Editing an antibody Fv against Toxin Y4kP

The target was Toxin Y4kP, a bacterial protein.

Target sequence: MKIEWLPVAEKNRASQLAYVAERNLWAAIDMGDAIEAAVERLVEHPHIGRLGRREGTRELVVVGTPYVIAYRIESETVVILRLLHGAQRWPRRL

Starting Fv, numbered sequentially along each chain: VH: EVKLDETGGGLVQPGRPMKLSCVASGFNFRTTFMNWVRQSPEKGLEWVAQIGVGGPDAETYYSDSVKGRFTISRDDSKSSVYLQMNNLRAEDMGIYYCTSLRRSGAYWGQGTLVTVSA VL: DVVMTQTPLSLPVSLGDQASISCRSSQSLQDDNGNSYVHWYLQKPGQSPKLLIYKNSNRASGVPDRFSGSGSGTDFTLKISRVEAEDLGVYFCSQAFYVHLTFGGGTKLEIK

Co-folded model of the target and the binder:
């Protein structure tokens, strides 16, 4: 499976990691590593995420963090739609 | 195998610019925080700049000694991080390392020497 | 910025001795969960620094168990239980709690 990040999902990741880094740099490093590990699991097992809150999407919790990856599967590509904090209001469209 | 390969160092006169480059391989560059750290006999290890993830939107941070003179940037398509150094001073002299902070191996290149001499 | 004060500057030892290196920070490096964000590096002659200990007490991959880190708040210690020839070099403490990274001045471990 290929991985593709939507521009908004890249911005989600950048913003969340910057926010954490300003408070605890090493925690941001660990969180970045955790996100990468979760995405690698989707390469090997794209259906492991639960069915998402929005139709046609799936959600994978990033273990050890408060974040959730919202994604969909298109042919041989996993498309990362958002990286969201689990306590955050879910956007109406992904 | 992880490699970080710094280039661009050399002799430069005070007040002149210089650009350092670092090419990375063996890890997922686009998801890694990148730093420049310099080393001199007088000051030891001194952090210079950091660039976060997120491509063109990545956050940048600078030590007070270089802020306004140096610019860190990255090109994820080339797995490269850069340091543009303007208005170089004698205090900027030293070995410049490209480094990434990861638990699995805080990786440092071999360094590139910057000599600032009138 | 956080000042990291490292002592001693030079530490002559015999092989097999215990070595102890101190690092003090000008601010607490401890979070609300009790984690301390002090890291230890070894720079061998002619090489770049390599990570030994992260978050005060965790050994990096491949680091022998004769290396240990301890401390809390602002006072931290690296210990080597039995010094071997491959342990010689300059040790640096650092903090990566704040974005503005800072390093100790270094401790040269050398054979007396």

Every structure and every verdict on binding here came from computation, not from experiment.

The first step was VL Tyr54→Asn, and predicted affinity was essentially unchanged. This framework tyrosine lay against the toxin's Trp26, and the smaller asparagine still reached it, although VH Tyr61 lost its contact with the toxin's Glu22. An aromatic ring seemed unnecessary here, perhaps because several other VL residues also surrounded the tryptophan. The starting design remained the parent, the best design so far and the one on which the next edit was made.

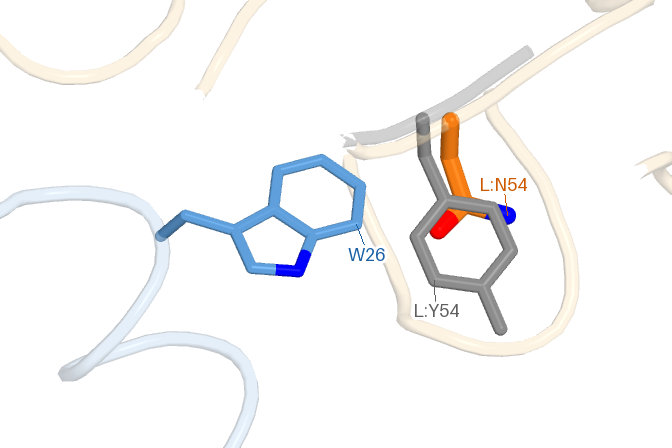
VL Tyr54→Asn beside the toxin's Trp26, with the old side chain in gray, the new one in orange and the target in blue. The close-ups each come from a single predicted structure, whose polar contacts are dashed; the description keeps to bonds found in a majority of the models.

Next came VH Leu101→Gln, which gave a far poorer predicted binder. The leucine, in CDR-H3, had rested against the toxin's Ile29, one nonpolar side chain on another. With glutamine, the complex could no longer be modelled with confidence, so there were no reliable new contacts to examine. Glutamine is about as large as leucine, but its amide is costly to bury without hydrogen-bond partners, which suggested that this spot needed a hydrophobic residue. The edit was dropped.

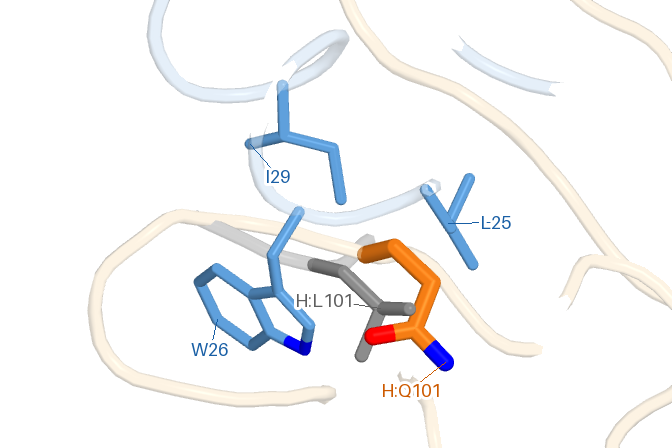
VH Leu101→Gln, shown with the toxin's Leu25, Trp26 and Ile29.

With VL Phe97→Leu, the predicted effect was neutral. The phenylalanine, in CDR-L3, touched the toxin's Asn24 and made a backbone-to-backbone hydrogen bond with its Leu25. Leucine did both, as one might expect when the hydrogen bond needs no particular side chain. Elsewhere, VH Tyr61 came away from the toxin's Glu22 and VL Leu101 from its Leu25, at no evident cost. The parent stayed as it was.

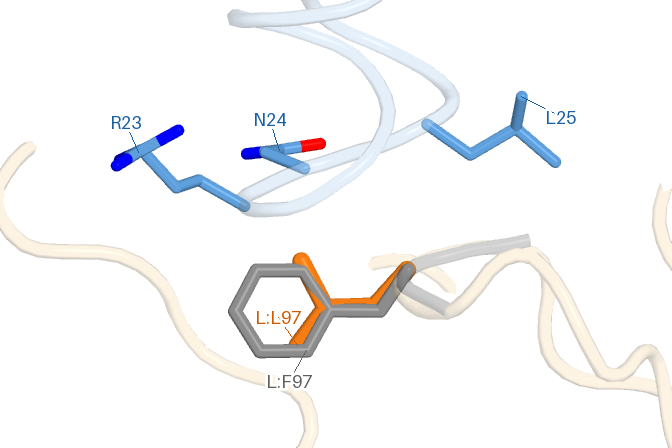
VL Phe97→Leu next to the toxin's Arg23, Asn24 and Leu25.

Predicted affinity decreased with the following edit, VL Leu101→Tyr. This CDR-L3 leucine had met the toxin's Leu25, whereas the tyrosine found no lasting contact with the target, and VL Ala96 also lost its packing against the toxin's Trp26. The leucine's contact had just disappeared harmlessly in the previous step, so its loss alone was an unlikely explanation. More plausibly, the bulky ring fitted badly and disturbed the loop around it. Leucine was retained.

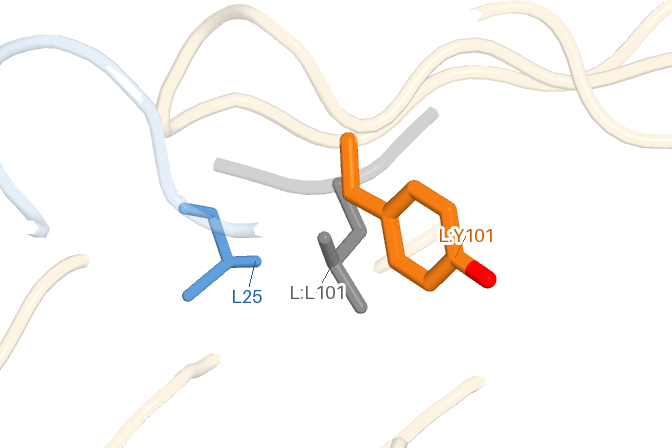
VL Leu101→Tyr near the toxin's Leu25.

VH Arg103→Ser produced a better predicted binder. The arginine, in CDR-H3, had formed a salt bridge with the toxin's Asp30. Serine hydrogen-bonded to both Asp30 and Asp33 of the toxin, sat closely against Asp33, and engaged that residue through its backbone as well. Meanwhile VH Phe33 lost touch with the toxin's Leu17, and VL Leu101 with its Leu25.

Arginine looks like the natural partner for an acidic patch, but a long, flexible side chain pays for being ordered and stripped of water. A likely reading was that a small residue let the loop itself settle against the helix, while VL Lys55 was still there to pair with the toxin's Asp30. This design became the parent.

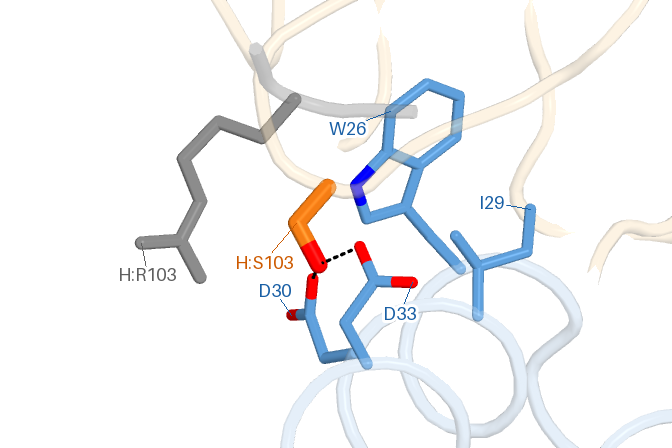
VH Arg103→Ser among the toxin's Trp26, Ile29, Asp30 and Asp33.

On that background, VL Ala96→Gly made no appreciable difference to predicted affinity. The alanine, in CDR-L3, had a backbone-to-backbone hydrogen bond with the toxin's Trp26 and also leaned on that residue. Glycine gave up the packing and preserved the hydrogen bond, so the methyl group appeared to contribute little. The edit was not carried forward.

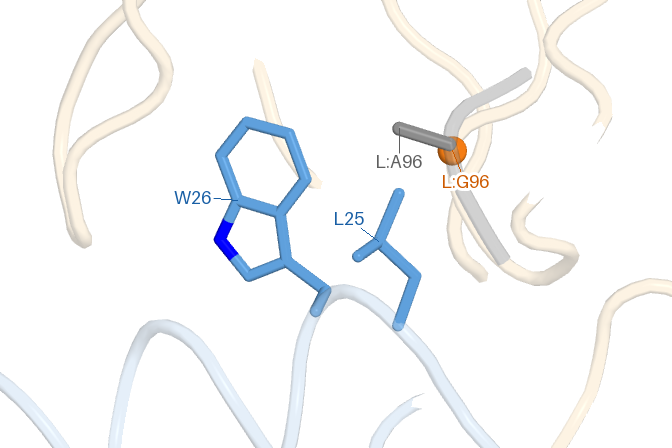
VL Ala96→Gly alongside the toxin's Leu25 and Trp26.

The step after that was VH Thr32→Lys, and predicted affinity increased. The threonine, in CDR-H1, had no persistent contact with the target. Lysine was long enough to reach the toxin's Glu36 and formed a salt bridge with it. Its neighbours adjusted: VH Arg102 gave up its own bridge to that glutamate, VH Asn28 stopped packing against it, and VH Phe33 regained the toxin's Leu17.

The bridge had thus changed hands. The gain may have come from a better-placed positive charge on this acidic stretch of helix, with VH Arg102 left to pair with the toxin's Asp33. The new parent carried both VH Ser103 and VH Lys32.

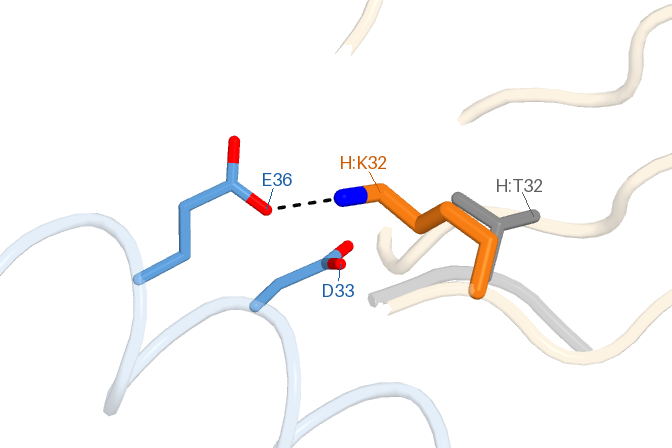
VH Thr32→Lys with the toxin's Asp33 and Glu36.

VL Phe97→Leu then came up again, now on this parent, and was neither a better nor a poorer predicted binder. Leucine once more kept the contact with the toxin's Asn24 and the main-chain bond to its Leu25. VL Tyr54 gained a contact with the toxin's Trp26, while VH Ser103 lost a backbone hydrogen bond to that tryptophan and VH Val53 slipped off the toxin's Leu17. In both backgrounds, then, the ring was dispensable, but replacing it earned nothing, and phenylalanine stayed.

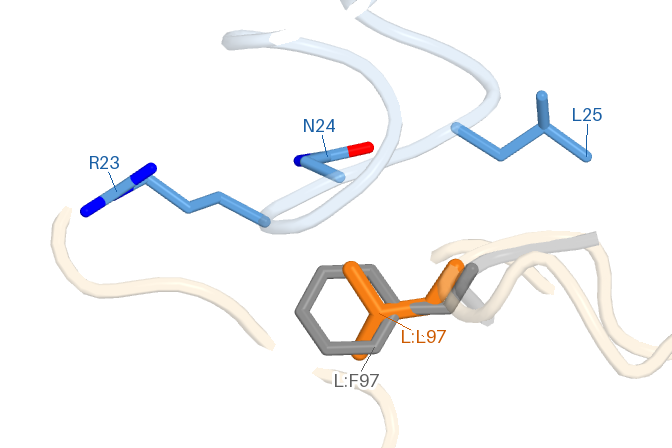
VL Phe97→Leu in the later parent, shown with the toxin's Arg23, Asn24 and Leu25.

For VL Val99→Pro, the predicted effect was negative. In the parent, this CDR-L3 valine only brushed the toxin's Ala21, Glu22 and Leu25, and proline did the same, so the contacts did not explain the result. Proline restricts the backbone and has no amide hydrogen, and it may have strained a loop that bound the target through its main chain. The edit was set aside.

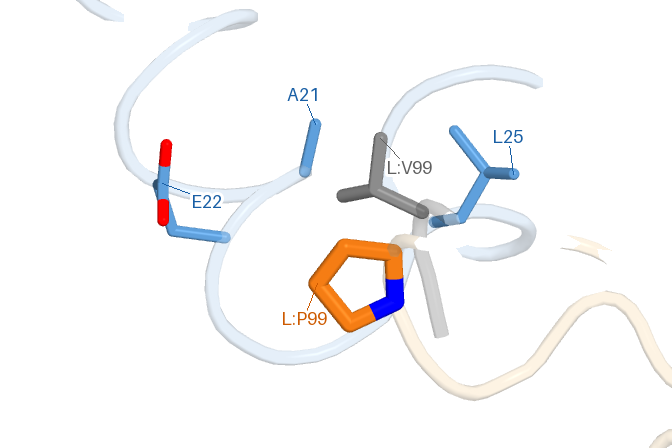
VL Val99→Pro facing the toxin's Ala21, Glu22 and Leu25.

A repeat of VL Ala96→Gly, this time with VH Lys32 present, left predicted affinity level. As before, glycine held the backbone bond to the toxin's Trp26 and lost the packing. VH Lys32 picked up a salt bridge to the toxin's Asp33 and VH Phe33 reached its Ile29, while VL Tyr37 lost a hydrogen bond to its Asn24. These shifts brought no net benefit, and the parent kept its alanine.

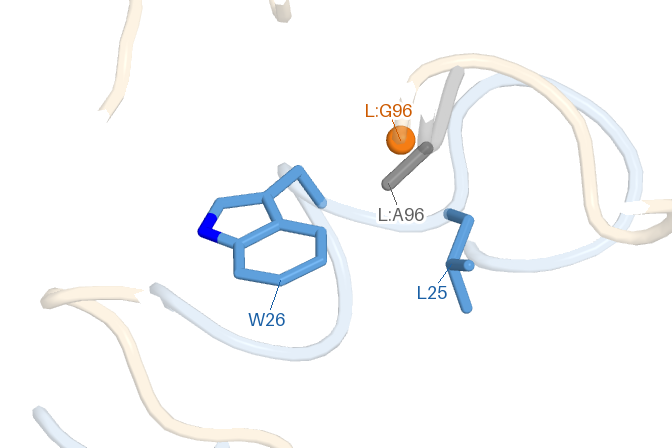
VL Ala96→Gly in the later parent, beside the toxin's Leu25 and Trp26.

VL Tyr98→His came next, with no clear predicted effect. Tyrosine and histidine alike only grazed the toxin's Leu25 from this CDR-L3 position. The adjacent VL Val99 settled more closely against the toxin's Ala21 and Leu25, but that did not move the outcome. Position 98 seemed too peripheral for a swap of rings to matter, and the parent was unchanged.

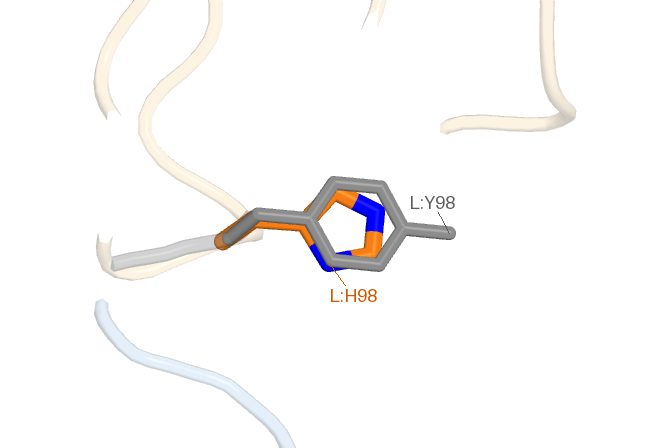
VL Tyr98→His, with no target residue near enough to be drawn.

The edit VH Pro56→Gly yielded a better predicted binder. The proline, in CDR-H2, had made no stable contact with the target, and glycine came only into glancing contact with the toxin's Lys11 and Ala14. That was too little to account for the improvement by itself. One possibility was that exchanging the most constrained residue for the most flexible let the loop lie more comfortably along the helix. The edit joined VH Lys32 and VH Ser103 in the parent.

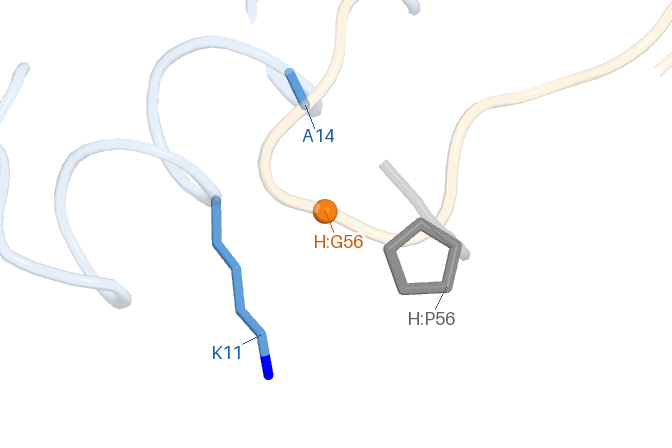
VH Pro56→Gly near the toxin's Lys11 and Ala14, with the old binder laid onto the new pose.

With VH Ser103→Gly, predicted affinity held steady. The serine had hydrogen-bonded to the toxin's Asp30 and Asp33 through its side chain, and to its Trp26 and Asp33 through its backbone. Glycine kept only the backbone bonds and did about as well. This helped to interpret the earlier replacement of arginine: the benefit had probably come from small size and a close main-chain approach, more than from the hydroxyl. Serine remained in the parent.

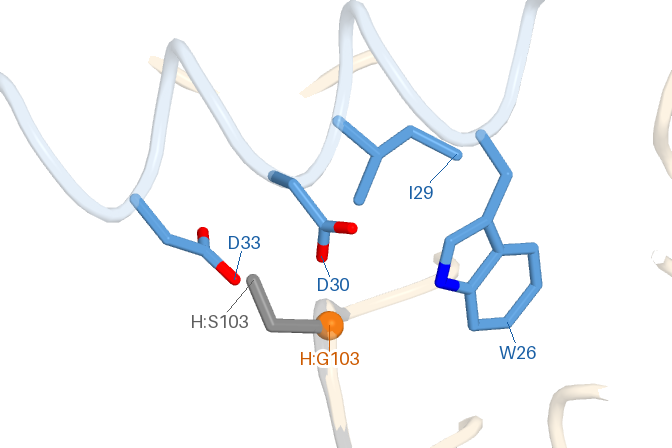
VH Ser103→Gly among the toxin's Trp26, Ile29, Asp30 and Asp33.

VH Glu59→Ile was likewise neutral in its predicted effect. The glutamate, in CDR-H2, sat near the toxin's Glu22, a potentially repulsive pairing. Isoleucine removed the charge and made a nonpolar contact with the toxin's Ala18. Both changes sounded favourable, but the repulsion may have been screened by water, and an alanine offers little surface to bury. The edit was not adopted.

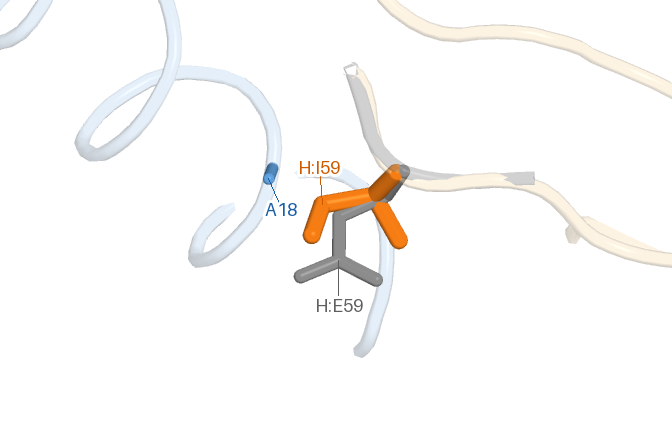
VH Glu59→Ile next to the toxin's Ala18.

Predicted affinity decreased sharply with VH Phe33→Glu. The phenylalanine, in CDR-H1, had nestled among the toxin's Leu17, Ala21 and Ala28. Glutamate lost all of that and merely skimmed the toxin's Ile29, and VH Val53 came away from its Leu17 too. A new salt bridge between VH Lys32 and the toxin's Asp33 did not compensate. The edit had removed a large nonpolar surface and put a charge against a hydrophobic patch, and both probably contributed. Phenylalanine was retained.

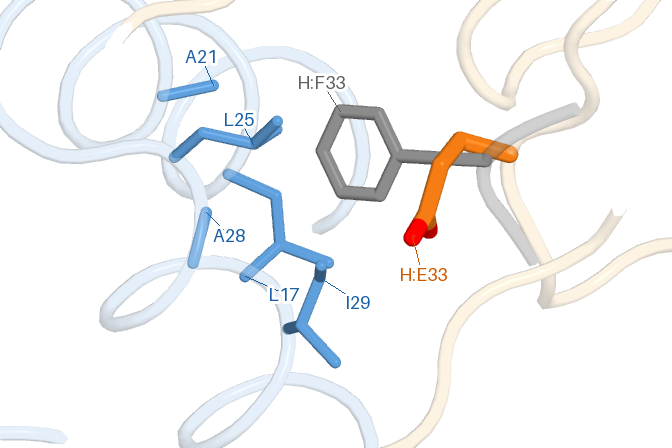
VH Phe33→Glu with the toxin's Leu17, Ala21, Leu25, Ala28 and Ile29.

After VH Thr31→Asn, the design was an equivalent predicted binder. The threonine, in CDR-H1, hydrogen-bonded to the toxin's Glu36, and asparagine kept that bond while also reaching its Arg13. In addition, VH Arg30 made a backbone hydrogen bond to the toxin's Arg13, and VH Lys32 bridged to its Asp33. The extra polar contacts may simply have replaced equally good ones with water. The parent stood.

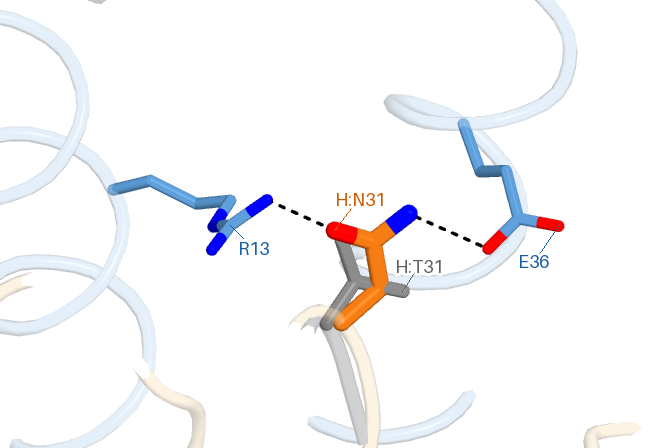
VH Thr31→Asn with the toxin's Arg13 and Glu36.

The predicted effect of VH Gly55→His was negative. The glycine, in CDR-H2, lay just within reach of the toxin's Pro7, Glu10 and Lys11, whereas histidine retained only a faint contact with Glu10. Such light contacts offered little explanation, though the ring may have held the loop off the helix, or the turn may have needed a backbone shape that glycine adopts easily. The edit was discarded.

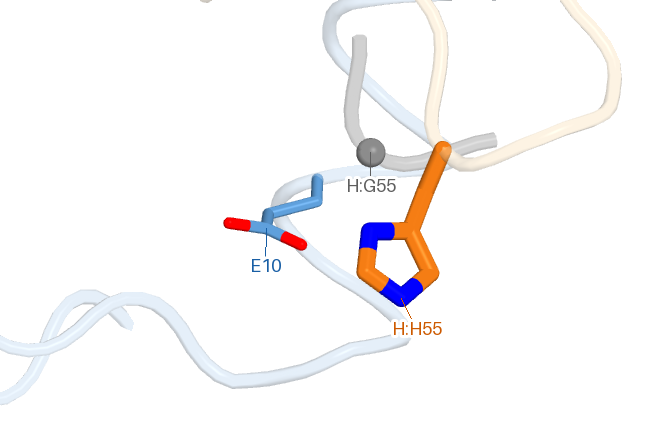
VH Gly55→His beside the toxin's Glu10.

The best design overall therefore carried VH Thr32→Lys, VH Pro56→Gly and VH Arg103→Ser, with VL unchanged. It was a far better predicted binder than the starting Fv, and its interface was modelled with confidence.

Final Fv: VH: EVKLDETGGGLVQPGRPMKLSCVASGFNFRTKFMNWVRQSPEKGLEWVAQIGVGGGDAETYYSDSVKGRFTISRDDSKSSVYLQMNNLRAEDMGIYYCTSLRSSGAYWGQGTLVTVSA VL: DVVMTQTPLSLPVSLGDQASISCRSSQSLQDDNGNSYVHWYLQKPGQSPKLLIYKNSNRASGVPDRFSGSGSGTDFTLKISRVEAEDLGVYFCSQAFYVHLTFGGGTKLEIK

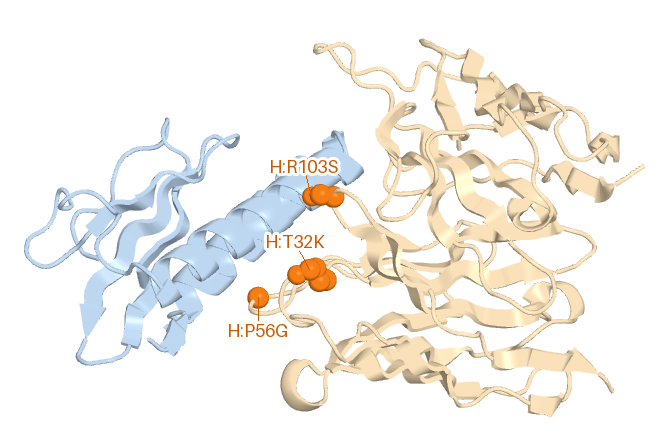
The whole final complex, with the toxin in pale blue, the Fv in pale orange and the side chains that differ from the start as orange spheres.

So what did this target want from a binder? Above all, the predictions favoured hydrophobic side chains over its nonpolar patch: VH Phe33 on the toxin's Leu17, Ala21 and Ala28, and VH Leu101 on its Trp26 and Ile29. A charged or polar replacement at these positions caused the largest predicted losses. Along the toxin's acidic Asp30, Asp33 and Glu36, they favoured positive charge in the right place, with lysine at VH 32 but a small residue, serine or glycine, at VH 103. VH Arg102 and VL Lys55 also formed salt bridges there, though neither was edited.

Around the toxin's Asn24, Leu25 and Trp26, the models consistently showed main-chain hydrogen bonds from VL 96 and 97, which tolerated smaller side chains, with support from the unedited VL Tyr37 and His39. In CDR-H2, the predictions favoured glycine at both VH 55 and 56. They argued against histidine at VH 55, tyrosine at VL 101 and proline at VL 99, and they gave no reward for the extra contacts made from VH 31 and 59.